Designing a helical minibinder against a 2'-5' RNA ligase family protein

This site on a 2'-5' RNA ligase family protein from Agrococcus poses two chemical problems at once. Its strands expose methionine, tryptophan and other nonpolar side chains that need covering, while the neighboring loops present charged groups and backbone atoms that need polar partners if water is displaced.

The target sequence is: MGVERRRWCVAAMLAPIRPGASFPRAAWPAHVTLASNLRVDDPDALPAVVDRALRGAGSLDARIGRMAWFGERGGVPVLLVASPGIERAHERLATALVRQPGFAADAPRHWRSGYRAHLTLGPAVVPPSGAWLTVACVAIVRLEGPQADVESVLAPPDRD

The starting binder, 64 residues long, is: SKLEEKYQRLLKQFIKLMIDVRRKADDSDSSDEEREEAREKAMSVFEQSEETFAKIKEEARKAQ

The two are predicted to dock like this:
């Protein structure tokens, strides 16, 4: 039996997603990653931790900017986004998640000051640059080899 | 309208080109030049879709 802990991602989704949804990792629905590829000892604590962190972020609405290519060999098309709320959400998540027992991130240099908010394009959704992005929900996603499984779904924070 | 049809055609073309970019990025036998060519082809089509969308917005503004 493997001893490596499962990886998790916290993602702002553009469309409603239900717990239990599953999709190929190469074909996620369009989303903005808020906290990438992390491990913790007690993943059952993640929904409460994430929900509390999101409460203070304000609106996650974002303005869509220019296209860029992310990924090791430039294979992941993204649209850069500008959102004070997404930046605050990432920082609050980073602060809360680092305190969780066993916390580790695959690419820690991309967290906090290295975080670059972006919309990862899905196989069917290509919004135009300059458009507003509205977040429908926040998903806690378990990464299972070639699949991504939605474990929990949270409401996005209110502007109030 | 003709602009709307062109825009949708360009988006469908772009989606196909994104798939090709991803495939070449995942293929260890692809060269860096082939990967860059695929990205540039996809970018050219994306930029055309952006130009077309801008024309659609301008036409809608004038019609109001």
């Amino acid at each position: 039996m493997g001893v490596e802990r499962r990886r998790w991602c916290v993602a702002a989704m553009l469309a409603p997603i239900r717990p239990g949804a599953s999709f190929p990792r190469a074909a996620w629905p369009a989303h903005v990653t808020l906290a990438s590829n992390l491990r913790v000892d007690d993943p059952d604590a993640l929904p409460a931790v994430v929900d509390r962190a999101l409460r203070g972020a304000g609106s996650l609405d974002a303005r869509i900017g220019r296209m860029a290519w992310f990924g090791e060999r430039g294979g992941v098309p993204v649209l850069l986004v500008a959102s004070p709320g997404i930046e605050r959400a990432h920082e609050r998540l980073a602060t809360a998640l680092v305190r969780q027992p066993g916390f580790a991130a695959d690419a820690p240099r991309h967290w906090r000051s290295g975080y670059r908010a972006h919309l990862t394009l899905g196989p069917a959704v290509v919004p135009p640059s300059g458009a507003w992005l509205t977040v429908a929900c926040v998903a806690i996603v378990r990464l299972e080899g070639p699949q991504a499984d939605v474990e929990s779904v949270l409401a996005p924070p209110d502007r109030d | 309208s003709k602009l709307e049809e062109k825009y949708q055609r360009l988006l469908k073309q772009f989606i196909k080109l994104m798939i090709d970019v991803r495939r070449k990025a995942d293929d260890s036998d692809s060269s860096d030049e082939e990967r860059e060519e695929a990205r540039e082809k996809a970018m050219s089509v994306f930029e055309q879709s952006e130009e077309t969308f801008a024309k659609i917005k301008e036409e809608a503004r004038k019609a109001q």

All structures and binding outcomes described here come from prediction, and none has been measured.

The binder lays two helices across the site. Its Phe14, Met18, Val21, Ala42, Met43 and Phe46 cover the patch around target Met67, Trp69 and Pro77. The end where the helices join faces target Arg73, and the other end reaches target Val126, Pro128 and Ser129. Each step mutates the parent sequence, meaning the best design so far.

Step 1 makes R39F and F46L in the second helix. Binder Arg39 lies against target Trp69 and hydrogen bonds to the backbone of target Arg73, while Phe46 touches target Met67, Leu79 and Val126. The variant ranks far worse, with no reliable binding mode. Phenylalanine cannot supply that hydrogen bond and leucine offers less surface, so either could be responsible.

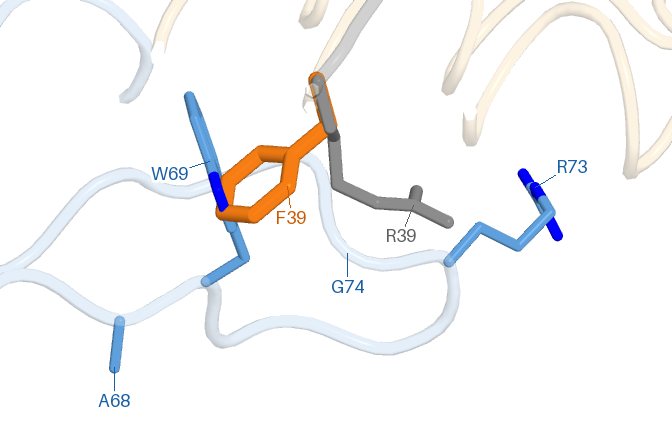
R39F, overlaid on the parent's pose near target Trp69, Arg73 and Gly74, with the old side chain in gray, the new one in orange and target residues in blue. These views use one predicted model apiece and draw its polar contacts as dashes; the description keeps to bonds found in a majority of the models.

Step 2 combines A25I, D26R, R39G and F46Y. In the first helix, Ala25 hydrogen bonds through its backbone to target Arg73, which Asp26 only grazes; Arg39 and Phe46 sit as before. Predicted binding is far weaker, and the binder's placement is uncertain. Glycine removes the whole Arg39 side chain, a plausible cause, but the four mutations cannot be judged separately.

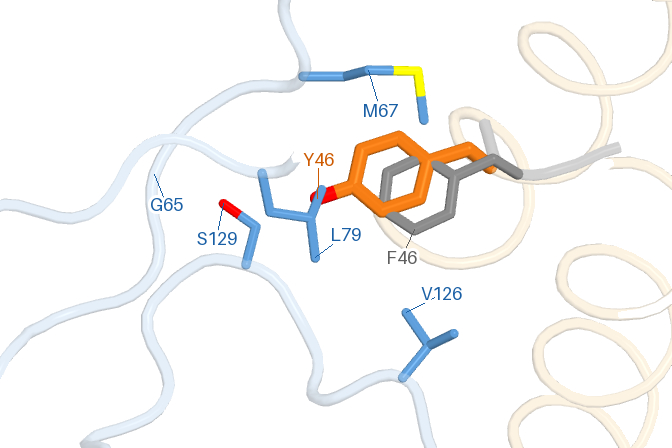
F46Y beside target Met67, Leu79 and Val126.

Step 3 pairs V21P with R39M. Val21 touches target Trp69 and Gly75, sharing the tryptophan with binder Arg39. This design comes out far behind and yields no trustworthy complex. Proline probably disturbs the first helix, and methionine keeps arginine's flexibility without its hydrogen bond donors.

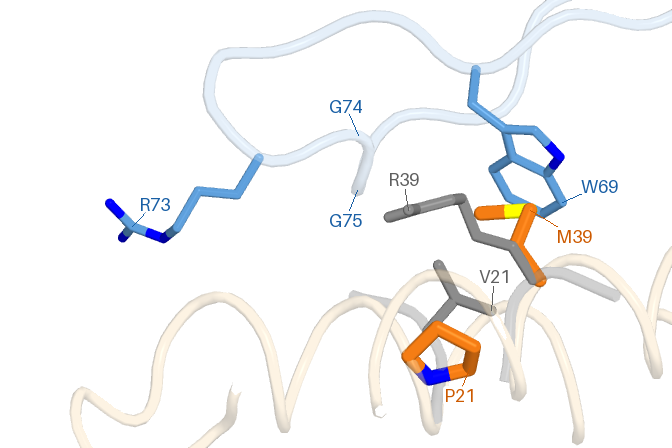
R39M and V21P, overlaid on the parent's pose near target Trp69, Arg73 and Gly75.

Step 4 makes R35V and F53Y in the second helix. Binder Arg35 sits against target Arg73, putting two positive charges together, and Phe53 rests on target Pro128. The predicted effect is positive, and this becomes the parent sequence. Tyr53 keeps the proline contact. Val35 hardly reaches target Arg73, which now hydrogen bonds to the backbone of binder Asp27, Ser30 and Ser31. Removing the repulsion likely lets the target arginine settle against the binder's loop, although the tyrosine may contribute too.

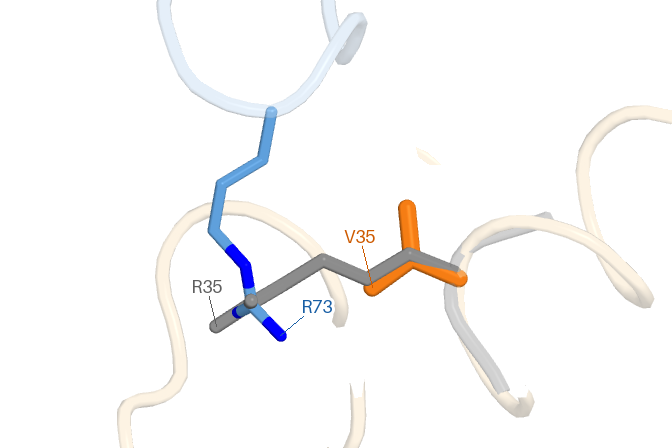
R35V next to target Arg73.

Step 5 tries A25Q and Y53M, at the alanine whose backbone bonds to target Arg73 and the ring that meets target Pro128. Together they are expected to hurt greatly, and no dependable pose emerges. Glutamine may crowd the space around the target arginine, while methionine gives up a flat face suited to proline.

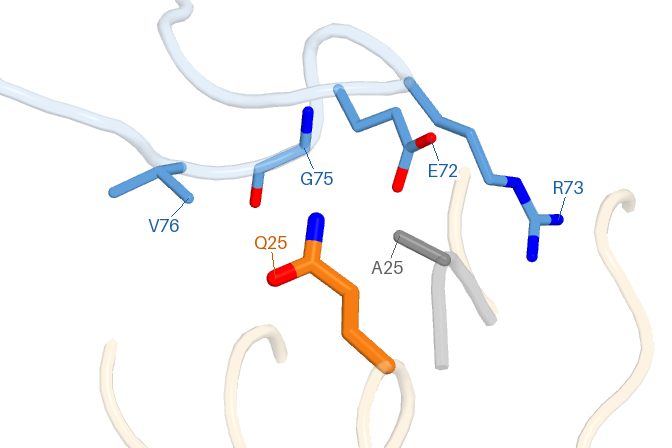
A25Q near target Glu72, Arg73, Gly75 and Val76.

Step 6 puts Q13E, F14L, K16A and M18V in the first helix. Phe14 touches target Met67 and Val126, Met18 touches target Pro77 and Leu121, and the other two have no lasting contact. The variant ranks worse. Leu14 keeps both partners, Val18 meets target Met67, Trp69 and Pro77, and binder Arg22 gains a hydrogen bond to the backbone of target Gly75. These contacts do not explain the decline, though smaller side chains may fill the interface less well.

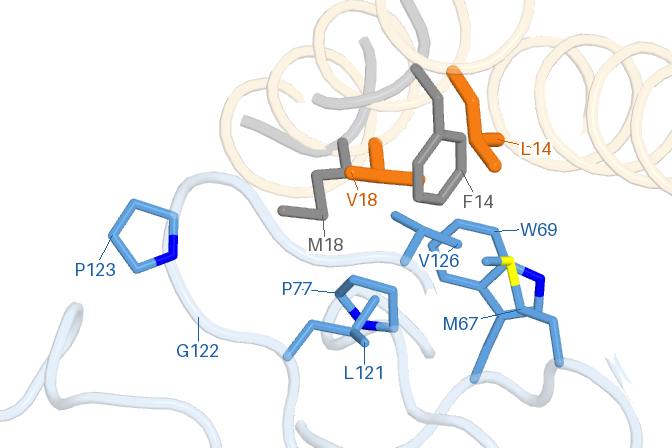
M18V and F14L among target Met67, Trp69, Pro77, Leu121 and Val126.

Step 7 brings in Y7R, M18T, F46Y and E47N. Tyr7 brushes target Val126 and Pro128, Met18 meets target Pro77 and Leu121, Phe46 covers target Met67 and Val126, and Glu47 has no steady partner. The design comes out ahead, so all four pass into the parent sequence. Arg7 stays peripheral and Asn47 stays off the interface. Thr18 retains only target Pro77, Tyr46 retains only target Met67, and binder Glu50 loses its bond to the side chain of target Ser129. The contacts give no clear reason for the gain, but F46Y, also present in step 2, is evidently acceptable in this company.

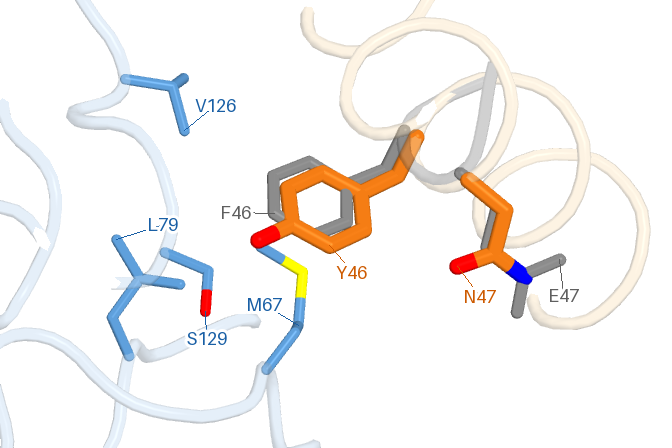
F46Y and E47N with target Met67, Leu79, Val126 and Ser129.

Step 8 makes L11Y and T18K, where the first helix touches target Val126 and Pro77, respectively. Predicted binding is weaker. Tyr11 moves to target Ala124 and Val125 and bonds to the backbone of target Gly122, while Lys18 stays on the proline. Binder Arg7 and Phe14 gain contacts, but Arg39 loses a backbone partner, target Gly74. That loss, or a charge beside a nonpolar patch, may outweigh the additions.

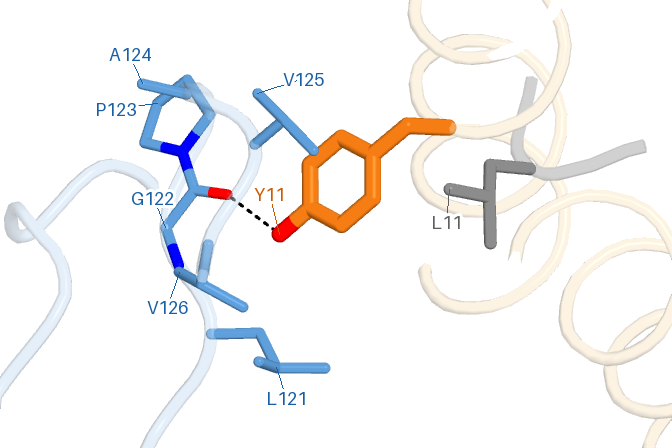
L11Y along target residues Leu121 to Val126.

Step 9 combines F14H, V35I, R39Y and Y46F. Phe14 and Tyr46 both touch target Met67, Val35 skims target Arg73, and Arg39 lies on target Trp69 while bonding to the backbone of target Arg73 and Gly74. The predicted effect is strongly negative, leaving the complex poorly defined. Since phenylalanine served at position 46 earlier, losing Arg39 or making position 14 more polar seems a likelier cause.

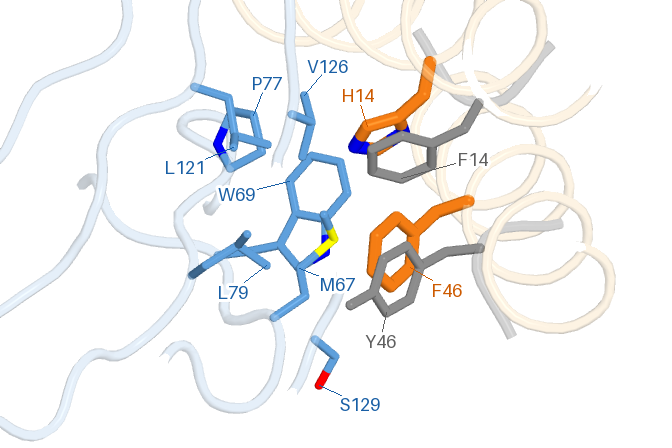
F14H and Y46F around target Met67, Trp69, Leu79 and Val126.

Step 10 introduces V21F, R22K, V35L and E50R. Val21 sits against target Trp69 and Gly75, Arg22 against target Val76, and Val35 near target Arg73; Glu50 bonds to the backbone of target Ser129. The variant ranks far worse and cannot be placed reliably. A phenyl ring may be too large at position 21, and arginine cannot replace glutamate as a hydrogen bond acceptor.

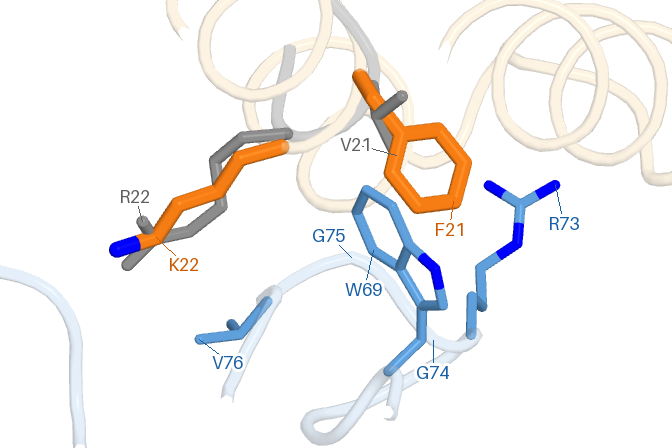
V21F and R22K, overlaid on the parent's pose near target Trp69, Gly75 and Val76.

Step 11 changes the second helix with R39H, A42Y, Y46S and Y53W. Arg39 and Ala42 meet target Trp69, Tyr46 meets target Met67, and Tyr53 meets target Pro128. It falls far behind in the prediction, without a credible bound arrangement. Histidine is probably too short to reproduce arginine's backbone bonds, while tyrosine could crowd the target tryptophan and serine could leave the methionine uncovered.

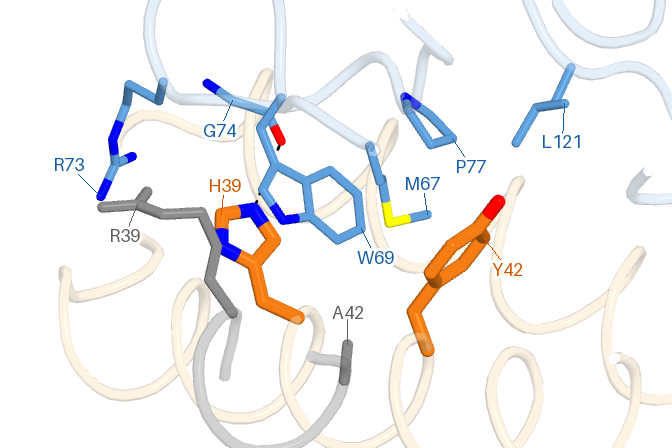
R39H and A42Y near target Met67, Trp69, Arg73 and Gly74.

Step 12 makes R22I and Y53R, replacing the partners of target Val76 and Pro128. Predicted binding is much weaker. Ile22 touches target Pro77 instead. Arg53 keeps the Pro128 contact and bonds to the backbone of target Ser129, but binder Glu50 loses its hold on that serine. The new arginine may displace a better partner, though the isoleucine could share the blame.

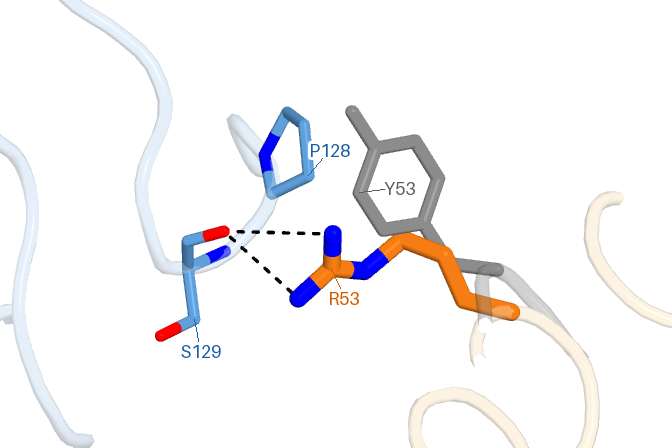
Y53R beside target Pro128 and Ser129.

Step 13 pairs D32E with R39L. In the parent sequence, Asp32 forms a salt bridge with target Arg73, and Arg39 links target Trp69 to the adjoining loop backbone. The pair is expected to hurt. Leu39 keeps the tryptophan contact without the hydrogen bonds, and Glu32 scarcely reaches the target arginine. Binder Phe14 picks up target Trp69, but contacts with target Gly75 and Val76 disappear. This suggests that the loop needs precisely placed polar groups, which conserving a charge does not guarantee.

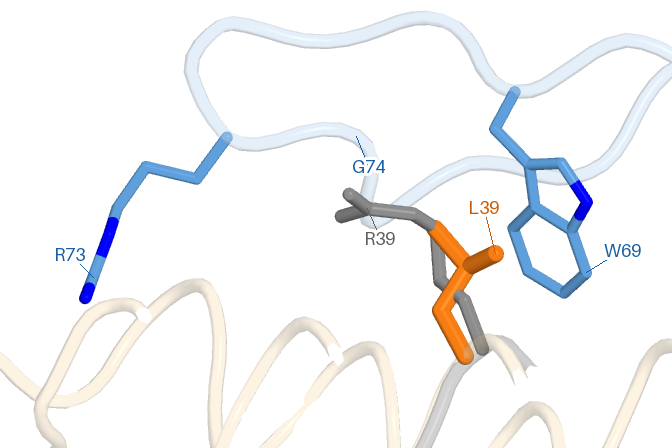
R39L with target Trp69, Arg73 and Gly74.

Step 14 tries D27A, S31T, R39K and Y46I. Loop residues Asp27 and Ser31 offer their backbone to target Arg73, Arg39 spans target Trp69, Arg73 and Gly74, and Tyr46 covers target Met67. The design ranks far worse. The binder loop's bonds survive, as backbone bonds can. Lys39, however, keeps only the tryptophan contact, and Ile46 leaves the methionine and merely brushes target Val126. Those two losses are the likely cause, and positive charge alone appears insufficient at position 39.

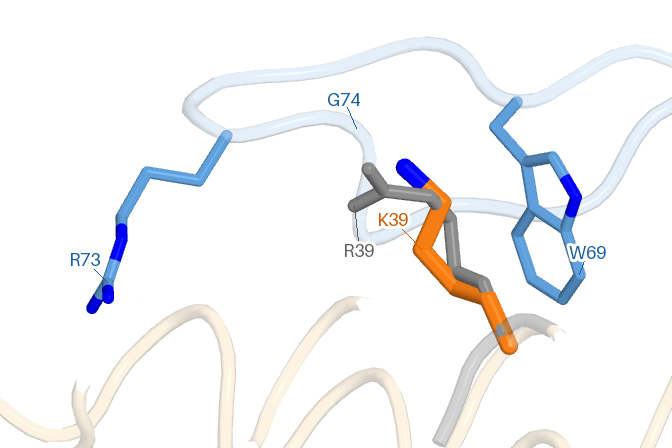
R39K with target Trp69, Arg73 and Gly74.

Step 15 makes L11F and D32M, at the leucine on target Val126 and the aspartate paired with target Arg73. The predicted effect is negative. Phe11 spreads over target Leu121, Val125 and Val126, and binder Arg7, Gln8 and Ile15 add contacts. Met32 touches the target arginine without a salt bridge, binder Ser31 loses its bond to it, and Glu50 sits less closely against target Ser129. Extra nonpolar contact apparently does not repay the polar losses.

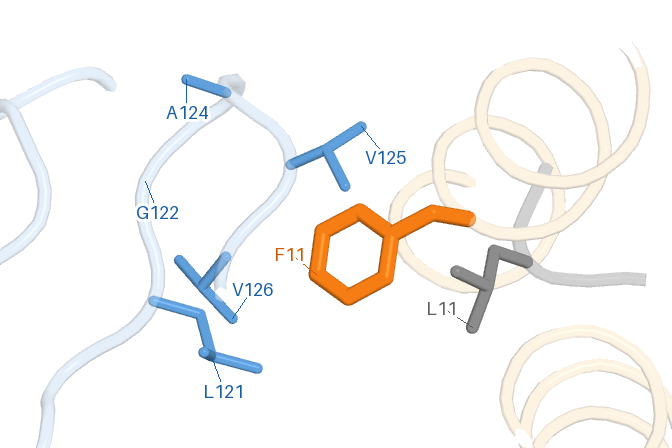
L11F near target Leu121, Val125 and Val126.

Step 16 combines V21F and E50Q. Val21 adjoins target Trp69 and Gly75, and Glu50 bonds to the backbone of target Ser129. The variant comes out far behind, with its position on the target unresolved. V21F is shared with step 10, which supports the idea of crowding, but both steps also remove Glu50, so neither cause is isolated.

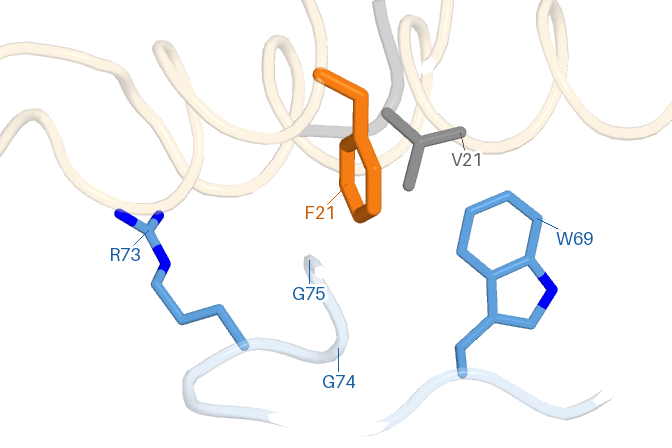
V21F beside target Trp69, Gly74 and Gly75.

Step 17 introduces L11W, S30Y, A42L and Y46T, at residues contacting target Val126, Arg73, Trp69 and Met67, respectively. Predicted binding is far weaker, and the binder shifts. Trp11 moves to target Pro123, Leu42 adds target Pro77, and Tyr30 and Thr46 keep their partners. Binder Val21 loses target Trp69, Arg22 loses target Val76, and Arg39 loses its bond to target Gly74. Added bulk plausibly pushes the helices out of position.

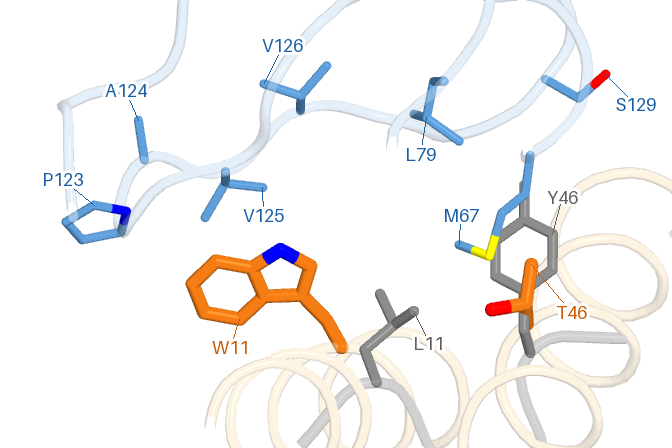
L11W and Y46T with target Met67, Pro123 and Val126.

The best design is the one from step 7, which carries Y7R, M18T, R35V, F46Y, E47N and F53Y and ranks far better than the start, with a confidently predicted interface.

Its sequence is: SKLEEKRQRLLKQFIKLTIDVRRKADDSDSSDEEVEEAREKAMSVYNQSEETYAKIKEEARKAQ

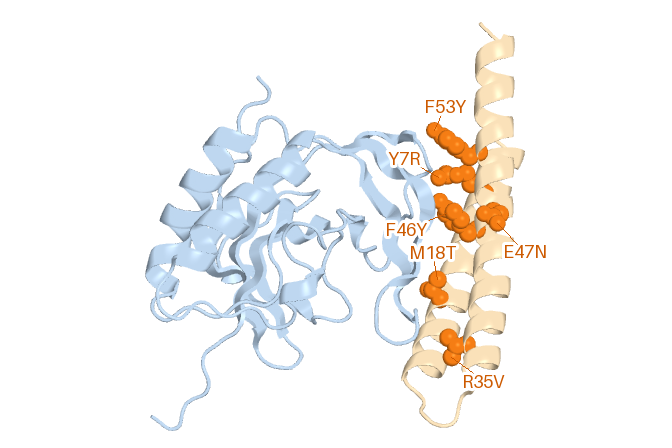
The final complex, with the target in pale blue, the binder in pale orange and side chains that differ from the start as orange spheres.

The predictions favor a binder that gives the target's Arg73 loop well-placed polar partners. That means arginine at binder position 39 to lie on target Trp69 and bond to the loop backbone, aspartate at 32 for the salt bridge, and accessible backbone at 25, 27, 30 and 31. A small neutral residue such as valine at 35 avoids a competing positive charge. Every variant lacking Arg39 ranks worse, although each carries other mutations too.

Over the strands, the predictions favor compact binder residues, Val21 and Ala42, beside target Trp69, with Phe14, Met43 and phenylalanine or tyrosine at 46 covering target Met67. Threonine at 18 suffices against target Pro77. At the far end, they favor binder Leu11 and Ile15 on target Val126, Glu50 at target Ser129, and tyrosine or phenylalanine at 53 on target Pro128. They disfavor designs that add bulk at 11, 21, 25 or 42, remove the rings at 14, 46 or 53, or trade the polar bonds around target Arg73 for more nonpolar contact.